A binder for this Brassica F-box domain-containing protein must cover a surface of mixed chemistry. Aliphatic and aromatic side chains, spread over several helices and the N-terminal loop, lie beside charged groups that are costly to bury without a partner.

The target sequence, possibly one domain of the protein, is: MANPQLPNLPAEIMSKIIELIGEESALYLGAFMRAGIRGYELVQEPSILKRCNVTHMVNESPCQIGNSGNFRNFFLKCVNVGNIDAVYYEGLHRSTTLGVEEGINVLERNVPTHVLSTLAVGIFYVCLGKEMEAITVFQQLAANGVDLKSEAIFEIGDELETRLLSFHAPFLNTYCRTLKFPQADFLAHSNTVNDEDLCKNCCLHWFFLKISHRL

The starting design, a 72-residue minibinder with three helices, is: LSKKKKEELDKLVKEAFKIFDIMKDKAKDVWELWFDDDFDESKDSDDEKEKMNDFPNFAVEVFSKAQKIVNS

A model of the two together, with the target as the first chain:
Amino acid sequence: MANPQLPNLPAEIMSKIIELIGEESALYLGAFMRAGIRGYELVQEPSILKRCNVTHMVNESPCQIGNSGNFRNFFLKCVNVGNIDAVYYEGLHRSTTLGVEEGINVLERNVPTHVLSTLAVGIFYVCLGKEMEAITVFQQLAANGVDLKSEAIFEIGDELETRLLSFHAPFLNTYCRTLKFPQADFLAHSNTVNDEDLCKNCCLHWFFLKISHRL
Amino acid sequence: LSKKKKEELDKLVKEAFKIFDIMKDKAKDVWELWFDDDFDESKDSDDEKEKMNDFPNFAVEVFSKAQKIVNS
Repeated sequence: MANPQLPNLPAEIMSKIIELIGEESALYLGAFMRAGIRGYELVQEPSILKRCNVTHMVNESPCQIGNSGNFRNFFLKCVNVGNIDAVYYEGLHRSTTLGVEEGINVLERNVPTHVLSTLAVGIFYVCLGKEMEAITVFQQLAANGVDLKSEAIFEIGDELETRLLSFHAPFLNTYCRTLKFPQADFLAHSNTVNDEDLCKNCCLHWFFLKISHRL
Repeated sequence: LSKKKKEELDKLVKEAFKIFDIMKDKAKDVWELWFDDDFDESKDSDDEKEKMNDFPNFAVEVFSKAQKIVNS
């Protein structure tokens, strides 16, 4: 059977259509990559790679964005052009496979504008015992409107942990001897004690422990 | 492009999303192969070759419809 061939449209129009489809899901771009050399090249345009939604790709097969995975080459191109979600997922993937320092190096491109990436970098500094670096990153997170004492941090931290677990770190509790919780007033424990209410600072502390155990 | 043609192209793209969504469960066996640069079609079964081309052929159809919109 002959390979599919794209009709002769101006490249500007074809790229716009591919961009819109890729923003829905990067998985759909695979169909265009298999529609001849022109489709393959159009999908590789930096603007397409930067804007495409890689979340479905990662959700369907987290292991396939890993070093031996079928998505790896395409996914890395998205990381390299600064696709925000690709940078976030790659940073988490490297933190589980190569160590949190490697994860921080990738994630810093998303700091402080991407909430989950910024939280992850702060937590990874906690794992490394780098208290001042963690405080600085948490200050940036708070300055961008995230209330570290609210229930919102619980939801954000749970999302981060869930995503981190999907990458299946080969070792556990690697940072137990280096871990250092930050001491700062904006993270201070509430003086209100109630068995039915979660302390907001304790919730963040729980996520430090839970996430550090997974690394 | 005229404003009307841009709106028609946007509608076409949204219809394509729905069809890709329906087809994705059928494509799970093969869509990882779409991204594999080392893929060798000569080793595939006839069933795998058919699955591989359903979505690329639909991609071609999307652009063919877009061409009709632009040229109308």

All structures and shifts in binding described here are computed, and none is measured. Each mutant is made from and compared with the reference, the best design up to that point.

## Mutant 1: position 31

The change p.Trp31His is predicted to be damaging. In helix 2 of the binder, Trp31 rests against target Leu27 and Glu60. A more polar imidazole may suit the leucine poorly, but the mutant cannot be placed reliably enough to tell.

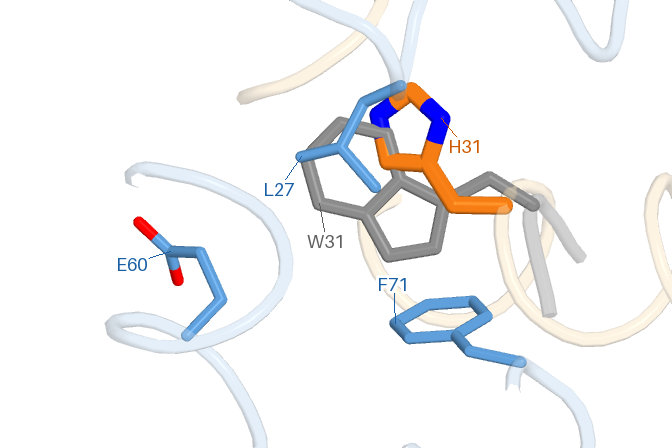
The p.Trp31His site, with the old side chain in gray, the new in orange and target Leu27, Glu60 and Phe71 in blue. In every panel, a dashed line is a polar contact in that particular model; some don't hold up in repeat predictions, and the text doesn't count them.

## Mutant 2: position 41

The loop change p.Glu41Asp is predicted to be tolerated, leaving the reference as it is. Binder Glu41 forms a salt bridge with target Arg34, whereas the shorter aspartate finds no lasting partner. The bridge therefore seems to contribute little.

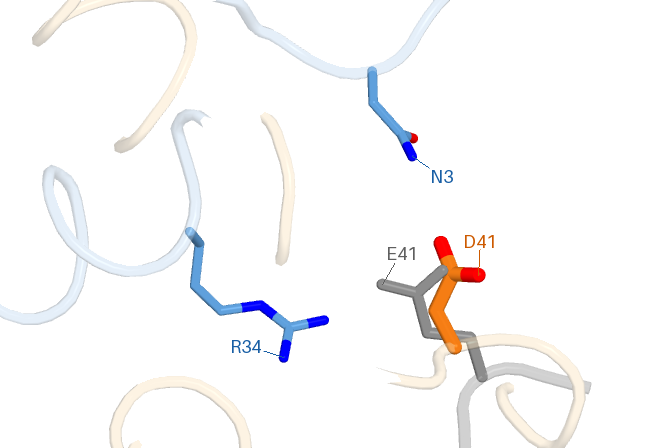
The p.Glu41Asp site with target Asn3 and Arg34.

## Mutant 3: position 13

With p.Val13Ala, the design scores level with the reference and is not retained. Both side chains reach target Leu20 from helix 1, suggesting that a methyl group suffices here.

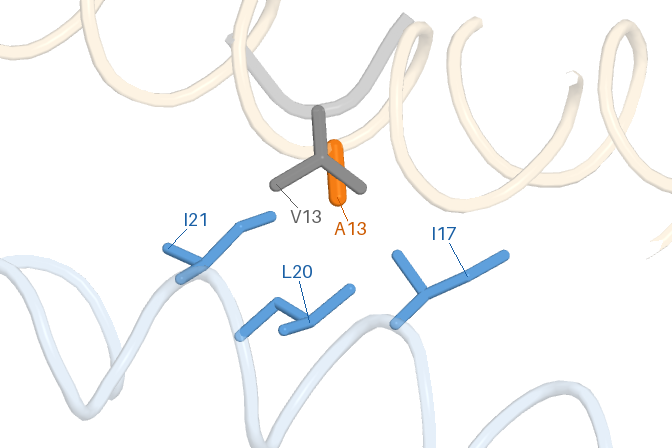
The p.Val13Ala site with target Ile17, Leu20 and Ile21.

## Mutant 4: positions 55 and 64

The pair p.Phe55Arg and p.Ser64Pro scores below the reference. Binder Phe55 and Ser64, both in helix 3, only graze target Ala31 and Pro7, respectively, and the mutant has no dependable pose. Proline may disrupt the helix, or arginine may bring charge to a nonpolar surface, but the effects cannot be separated.

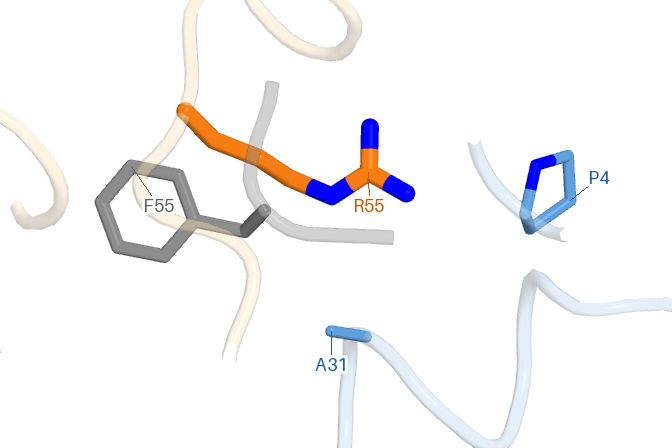
The p.Phe55Arg site with target Pro4 and Ala31.

## Mutant 5: position 17

The p.Phe17Ile mutant is predicted to bind far more tightly and becomes the reference. In helix 1, the phenylalanine lies against target Leu20, Ile21 and Glu24, and isoleucine keeps Ile21 and Glu24. Binder Val13 now reaches target Ile17, binder Trp31 meets target Tyr28, and binder Asp36 gains a backbone hydrogen bond to target Arg34. The smaller hydrophobic side chain plausibly lets the whole binder settle better.

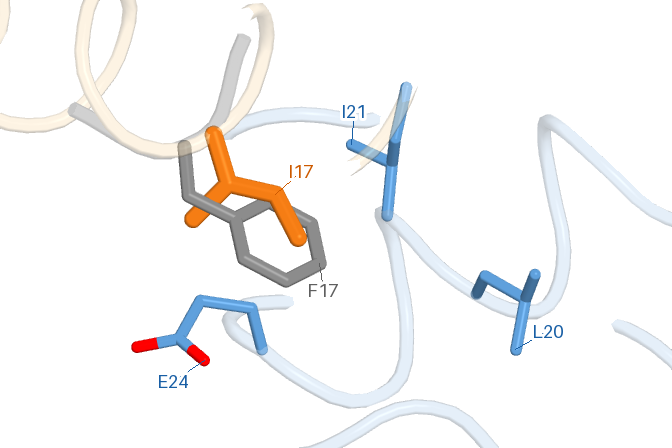
The p.Phe17Ile site with target Leu20, Ile21 and Glu24.

## Mutant 6: position 34

The change p.Trp34Leu is predicted to be neutral, and the reference stands. In helix 2, tryptophan covers target Gly30, Ala31 and Arg34, while leucine meets Met33 and Arg34 in a shifted pose. Gains, such as binder Val30 against target Gly30, may offset losses, such as the hydrogen bond from binder Glu32 to target Gln64.

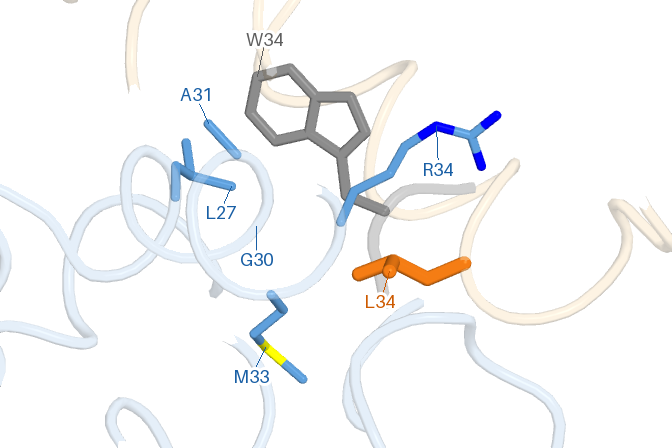
The p.Trp34Leu site with target Gly30, Ala31, Met33 and Arg34.

## Mutant 7: positions 21 and 60

Together, p.Asp21Val and p.Val60His score about the same as the reference and are not kept. In helix 1, losing Asp21 removes a like charge near target Glu24, but also a hydrogen bond to target Tyr28. In helix 3, His60 exchanges valine's packing against target Pro4, Gln5 and Leu6 for a hydrogen bond to the backbone of target Ala35. These trades may cancel.

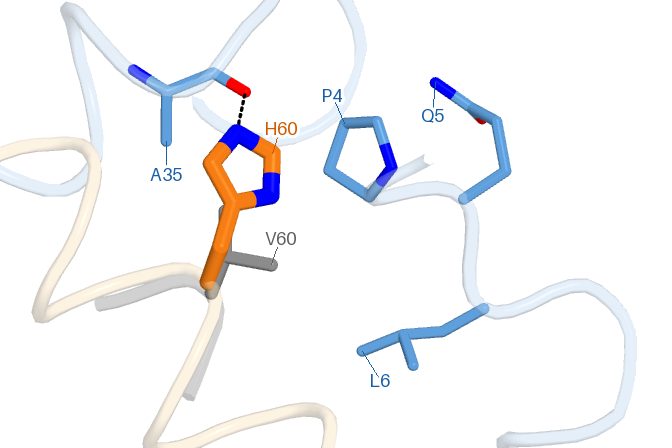
The p.Val60His site with target Pro4, Gln5, Leu6 and Ala35.

## Mutant 8: position 33

Predicted binding is essentially unaltered by p.Leu33His, so leucine stays. Either residue makes a backbone hydrogen bond from helix 2 to target Arg34, which probably explains why the side chain matters little.

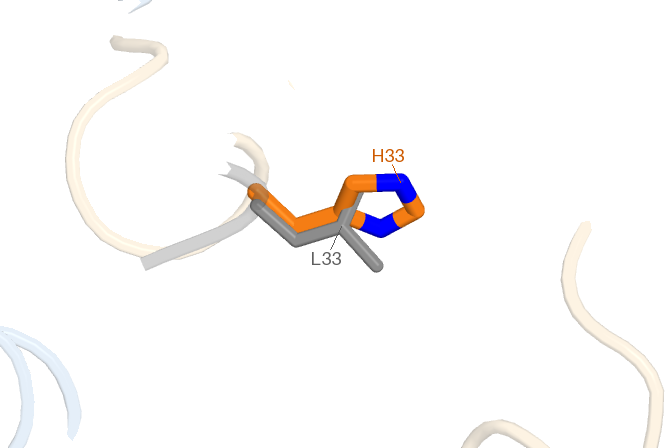
The p.Leu33His site, with no target residue near enough to be drawn.

## Mutant 9: position 63

The p.Phe63Tyr mutant is predicted to bind far more weakly. Binder Phe63 projects from helix 3 into a pocket lined by target Leu6, Pro7, Met14, Ile17, Ile18 and Phe32. Tyrosine stays there but loses target Ile17, and the backbone hydrogen bond between binder Asp36 and target Arg34 disappears. The likely cost is burying a hydroxyl in a snug, nonpolar space.

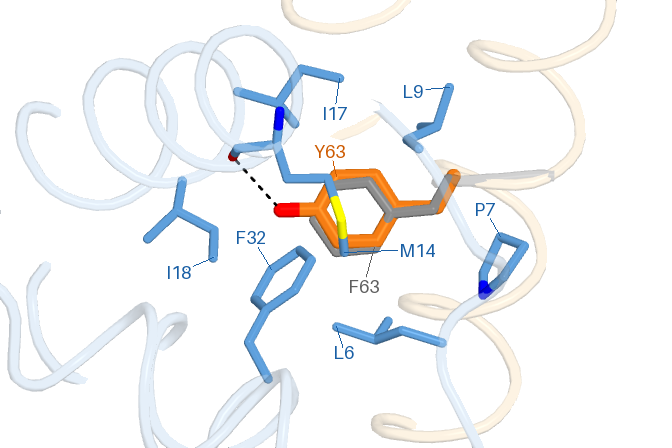
The p.Phe63Tyr site with target Leu6, Pro7, Met14, Ile17, Ile18 and Phe32.

## Mutant 10: positions 34 and 63

Combining p.Trp34Leu with p.Phe63Met is predicted to be advantageous, and both changes enter the reference. Binder Met63 keeps the pocket contacts of phenylalanine, while Leu34 again exchanges target Gly30 and Ala31 for Met33. Binder Ala27 and Val30 gain packing, although binder Asp21 loses its hydrogen bond to target Tyr28. Because p.Trp34Leu alone is neutral, the benefit probably comes from flexible methionine adapting to the pocket, either independently or in concert with the leucine.

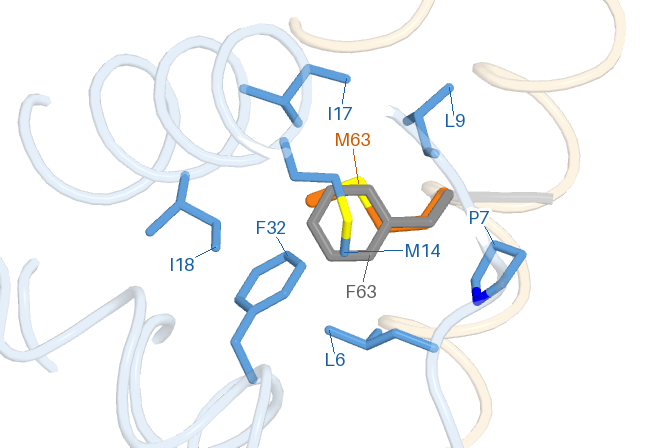
The p.Phe63Met site with target Leu6, Pro7, Met14, Ile17, Ile18 and Phe32.

## Mutant 11: position 21

The charge reversal p.Asp21Lys is predicted to be tolerated but is not adopted. Aspartate only brushes target Tyr28, whereas lysine forms a salt bridge with target Glu24, and binder Lys24 also pairs with target Glu60. Such ion pairs may do little more than repay the cost of displacing water.

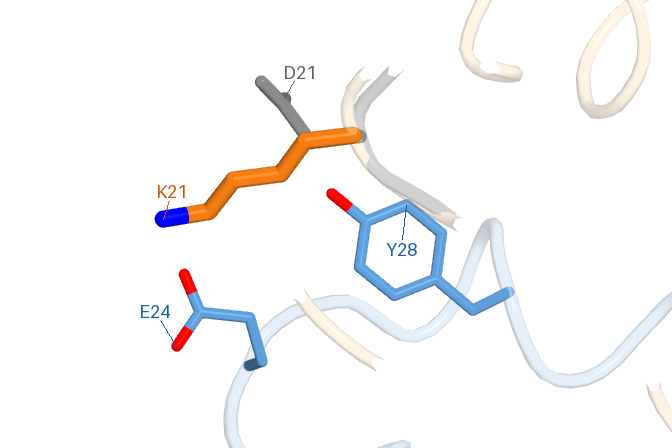
The p.Asp21Lys site with target Glu24 and Tyr28.

## Mutant 12: position 20

With p.Phe20Trp, the design scores far below the reference. Both rings extend from helix 1 to target Ile21, Tyr28, Ala31 and Phe32, so these contacts do not explain the drop. Binder Phe55, however, loses its packing against target Tyr28 and Gly30, suggesting that the larger indole disturbs the neighbouring fit.

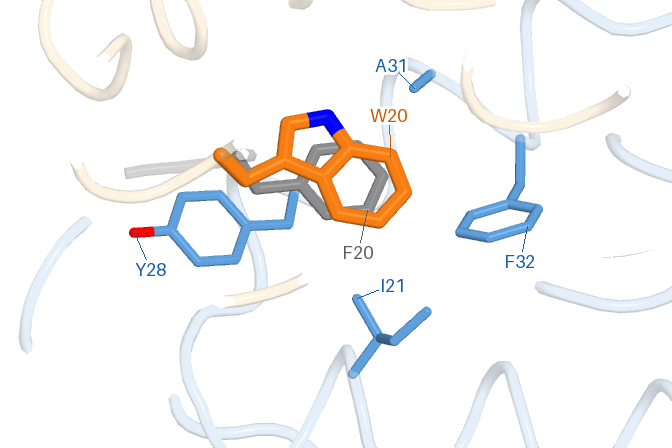
The p.Phe20Trp site with target Ile21, Tyr28, Ala31 and Phe32.

## Mutant 13: position 28

The p.Lys28His mutant scores on a par with the reference, which is retained. Neither residue in this helix 2 position engages the target consistently, and a restored hydrogen bond from binder Asp21 to target Tyr28 brings no evident benefit.

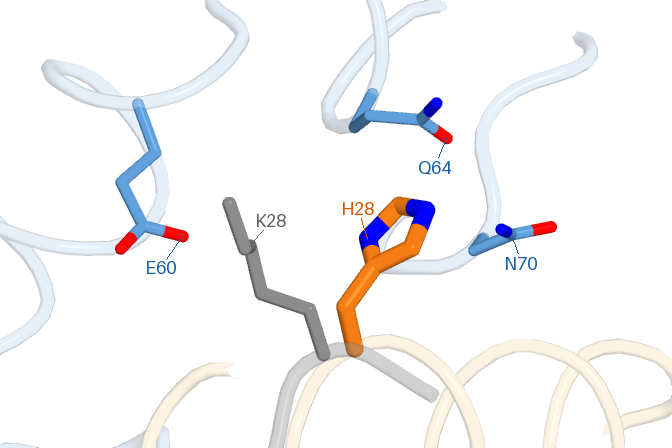
The p.Lys28His site with target Glu60, Gln64 and Asn70.

## Mutant 14: position 67

The change p.Gln67Lys is predicted to be tolerated and is not carried forward. In helix 3, glutamine touches target Leu9 and hydrogen-bonds to the backbone of target Asn8. Lysine loses that bond but lies along both residues, so its methylene groups may compensate.

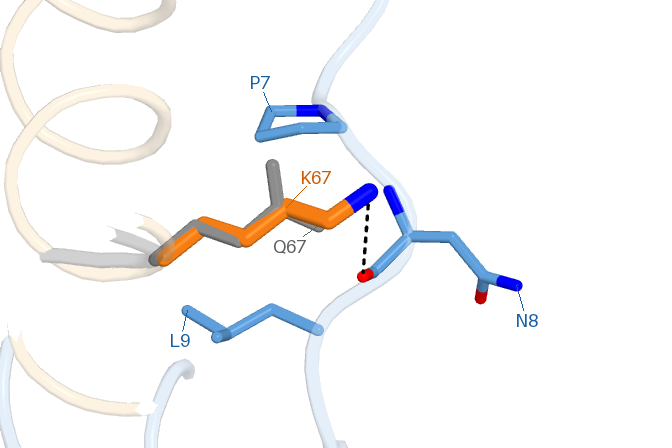
The p.Gln67Lys site with target Pro7, Asn8 and Leu9.

## Mutant 15: position 62

The change p.Val62Ala is predicted to be severely damaging. Binder Val62, in helix 3, scarcely reaches target Ile17, and alanine makes no persistent contact, a difference too small to explain the result. Packing also rearranges elsewhere, with binder Ile17 leaving target Ile21 and binder Ala27 leaving target Leu27. Valine may therefore help to hold the binder's helices in position.

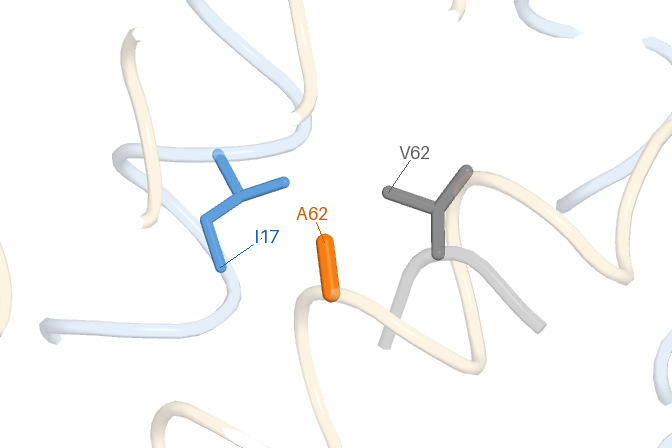
The p.Val62Ala site with target Ile17.

## Mutant 16: position 31

The p.Trp31Val mutant scores above the reference and replaces it. Before the change, binder Trp31 hydrogen-bonds to the backbone of target Leu27 and lies against target Leu27, Gly30, Met33, Met57, Phe71 and Phe74. Valine touches only Leu27, while binder Lys24 gains packing on target Leu27 and Tyr28, and binder Asp21 regains its bond to Tyr28. Binder Phe35 fills the vacated patch, as it does in the starting design, so valine may relieve competition between the rings while staying nonpolar, unlike the earlier histidine.

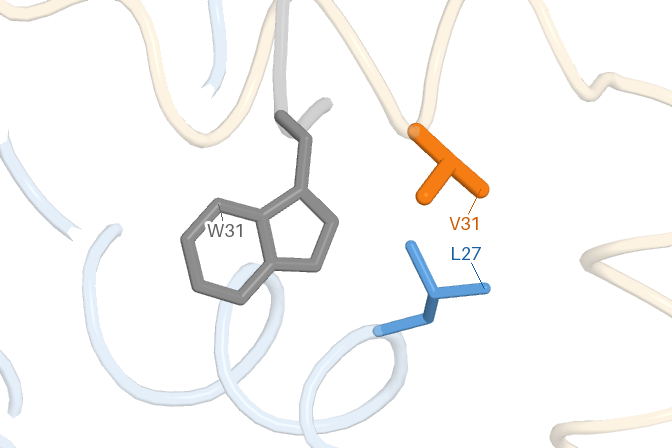
The p.Trp31Val site with target Leu27, the old binder being laid onto the new pose.

## What the target asks of a binder

The best design is mutant 16, which carries p.Phe17Ile, p.Trp31Val, p.Trp34Leu and p.Phe63Met. It scores far above the start, and its interface is predicted with confidence.

Its sequence is: LSKKKKEELDKLVKEAIKIFDIMKDKAKDVVELLFDDDFDESKDSDDEKEKMNDFPNFAVEVMSKAQKIVNS

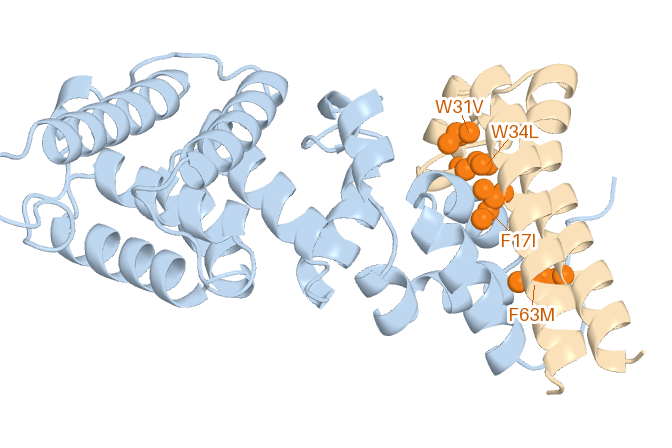
The final complex, with the target in pale blue, the binder in pale orange and side chains that differ from the start as orange spheres.

The predictions favor nonpolar side chains sized to their sites. Binder Phe20 covers the patch around target Ile21 and Phe32, binder Phe35 that around target Met33 and Phe71, and binder Met63 the pocket by target Met14 and Ile18, although the role of Phe35 rests on modelled contacts alone. Around these anchors, branched aliphatic residues are preferred, with isoleucine at binder position 17 and valine at 31 and 62. Position 34 accepts leucine or tryptophan, and the changes tried at 13, 21, 28, 33, 41 and 67 make little difference, even when they add or remove a salt bridge.

The predictions disfavor a hydroxyl at binder position 63, tryptophan at 20, histidine at 31, alanine at 62, and arginine at 55 combined with proline at 64. Overall, they reward a close hydrophobic fit more than extra aromatic bulk or additional charge pairs.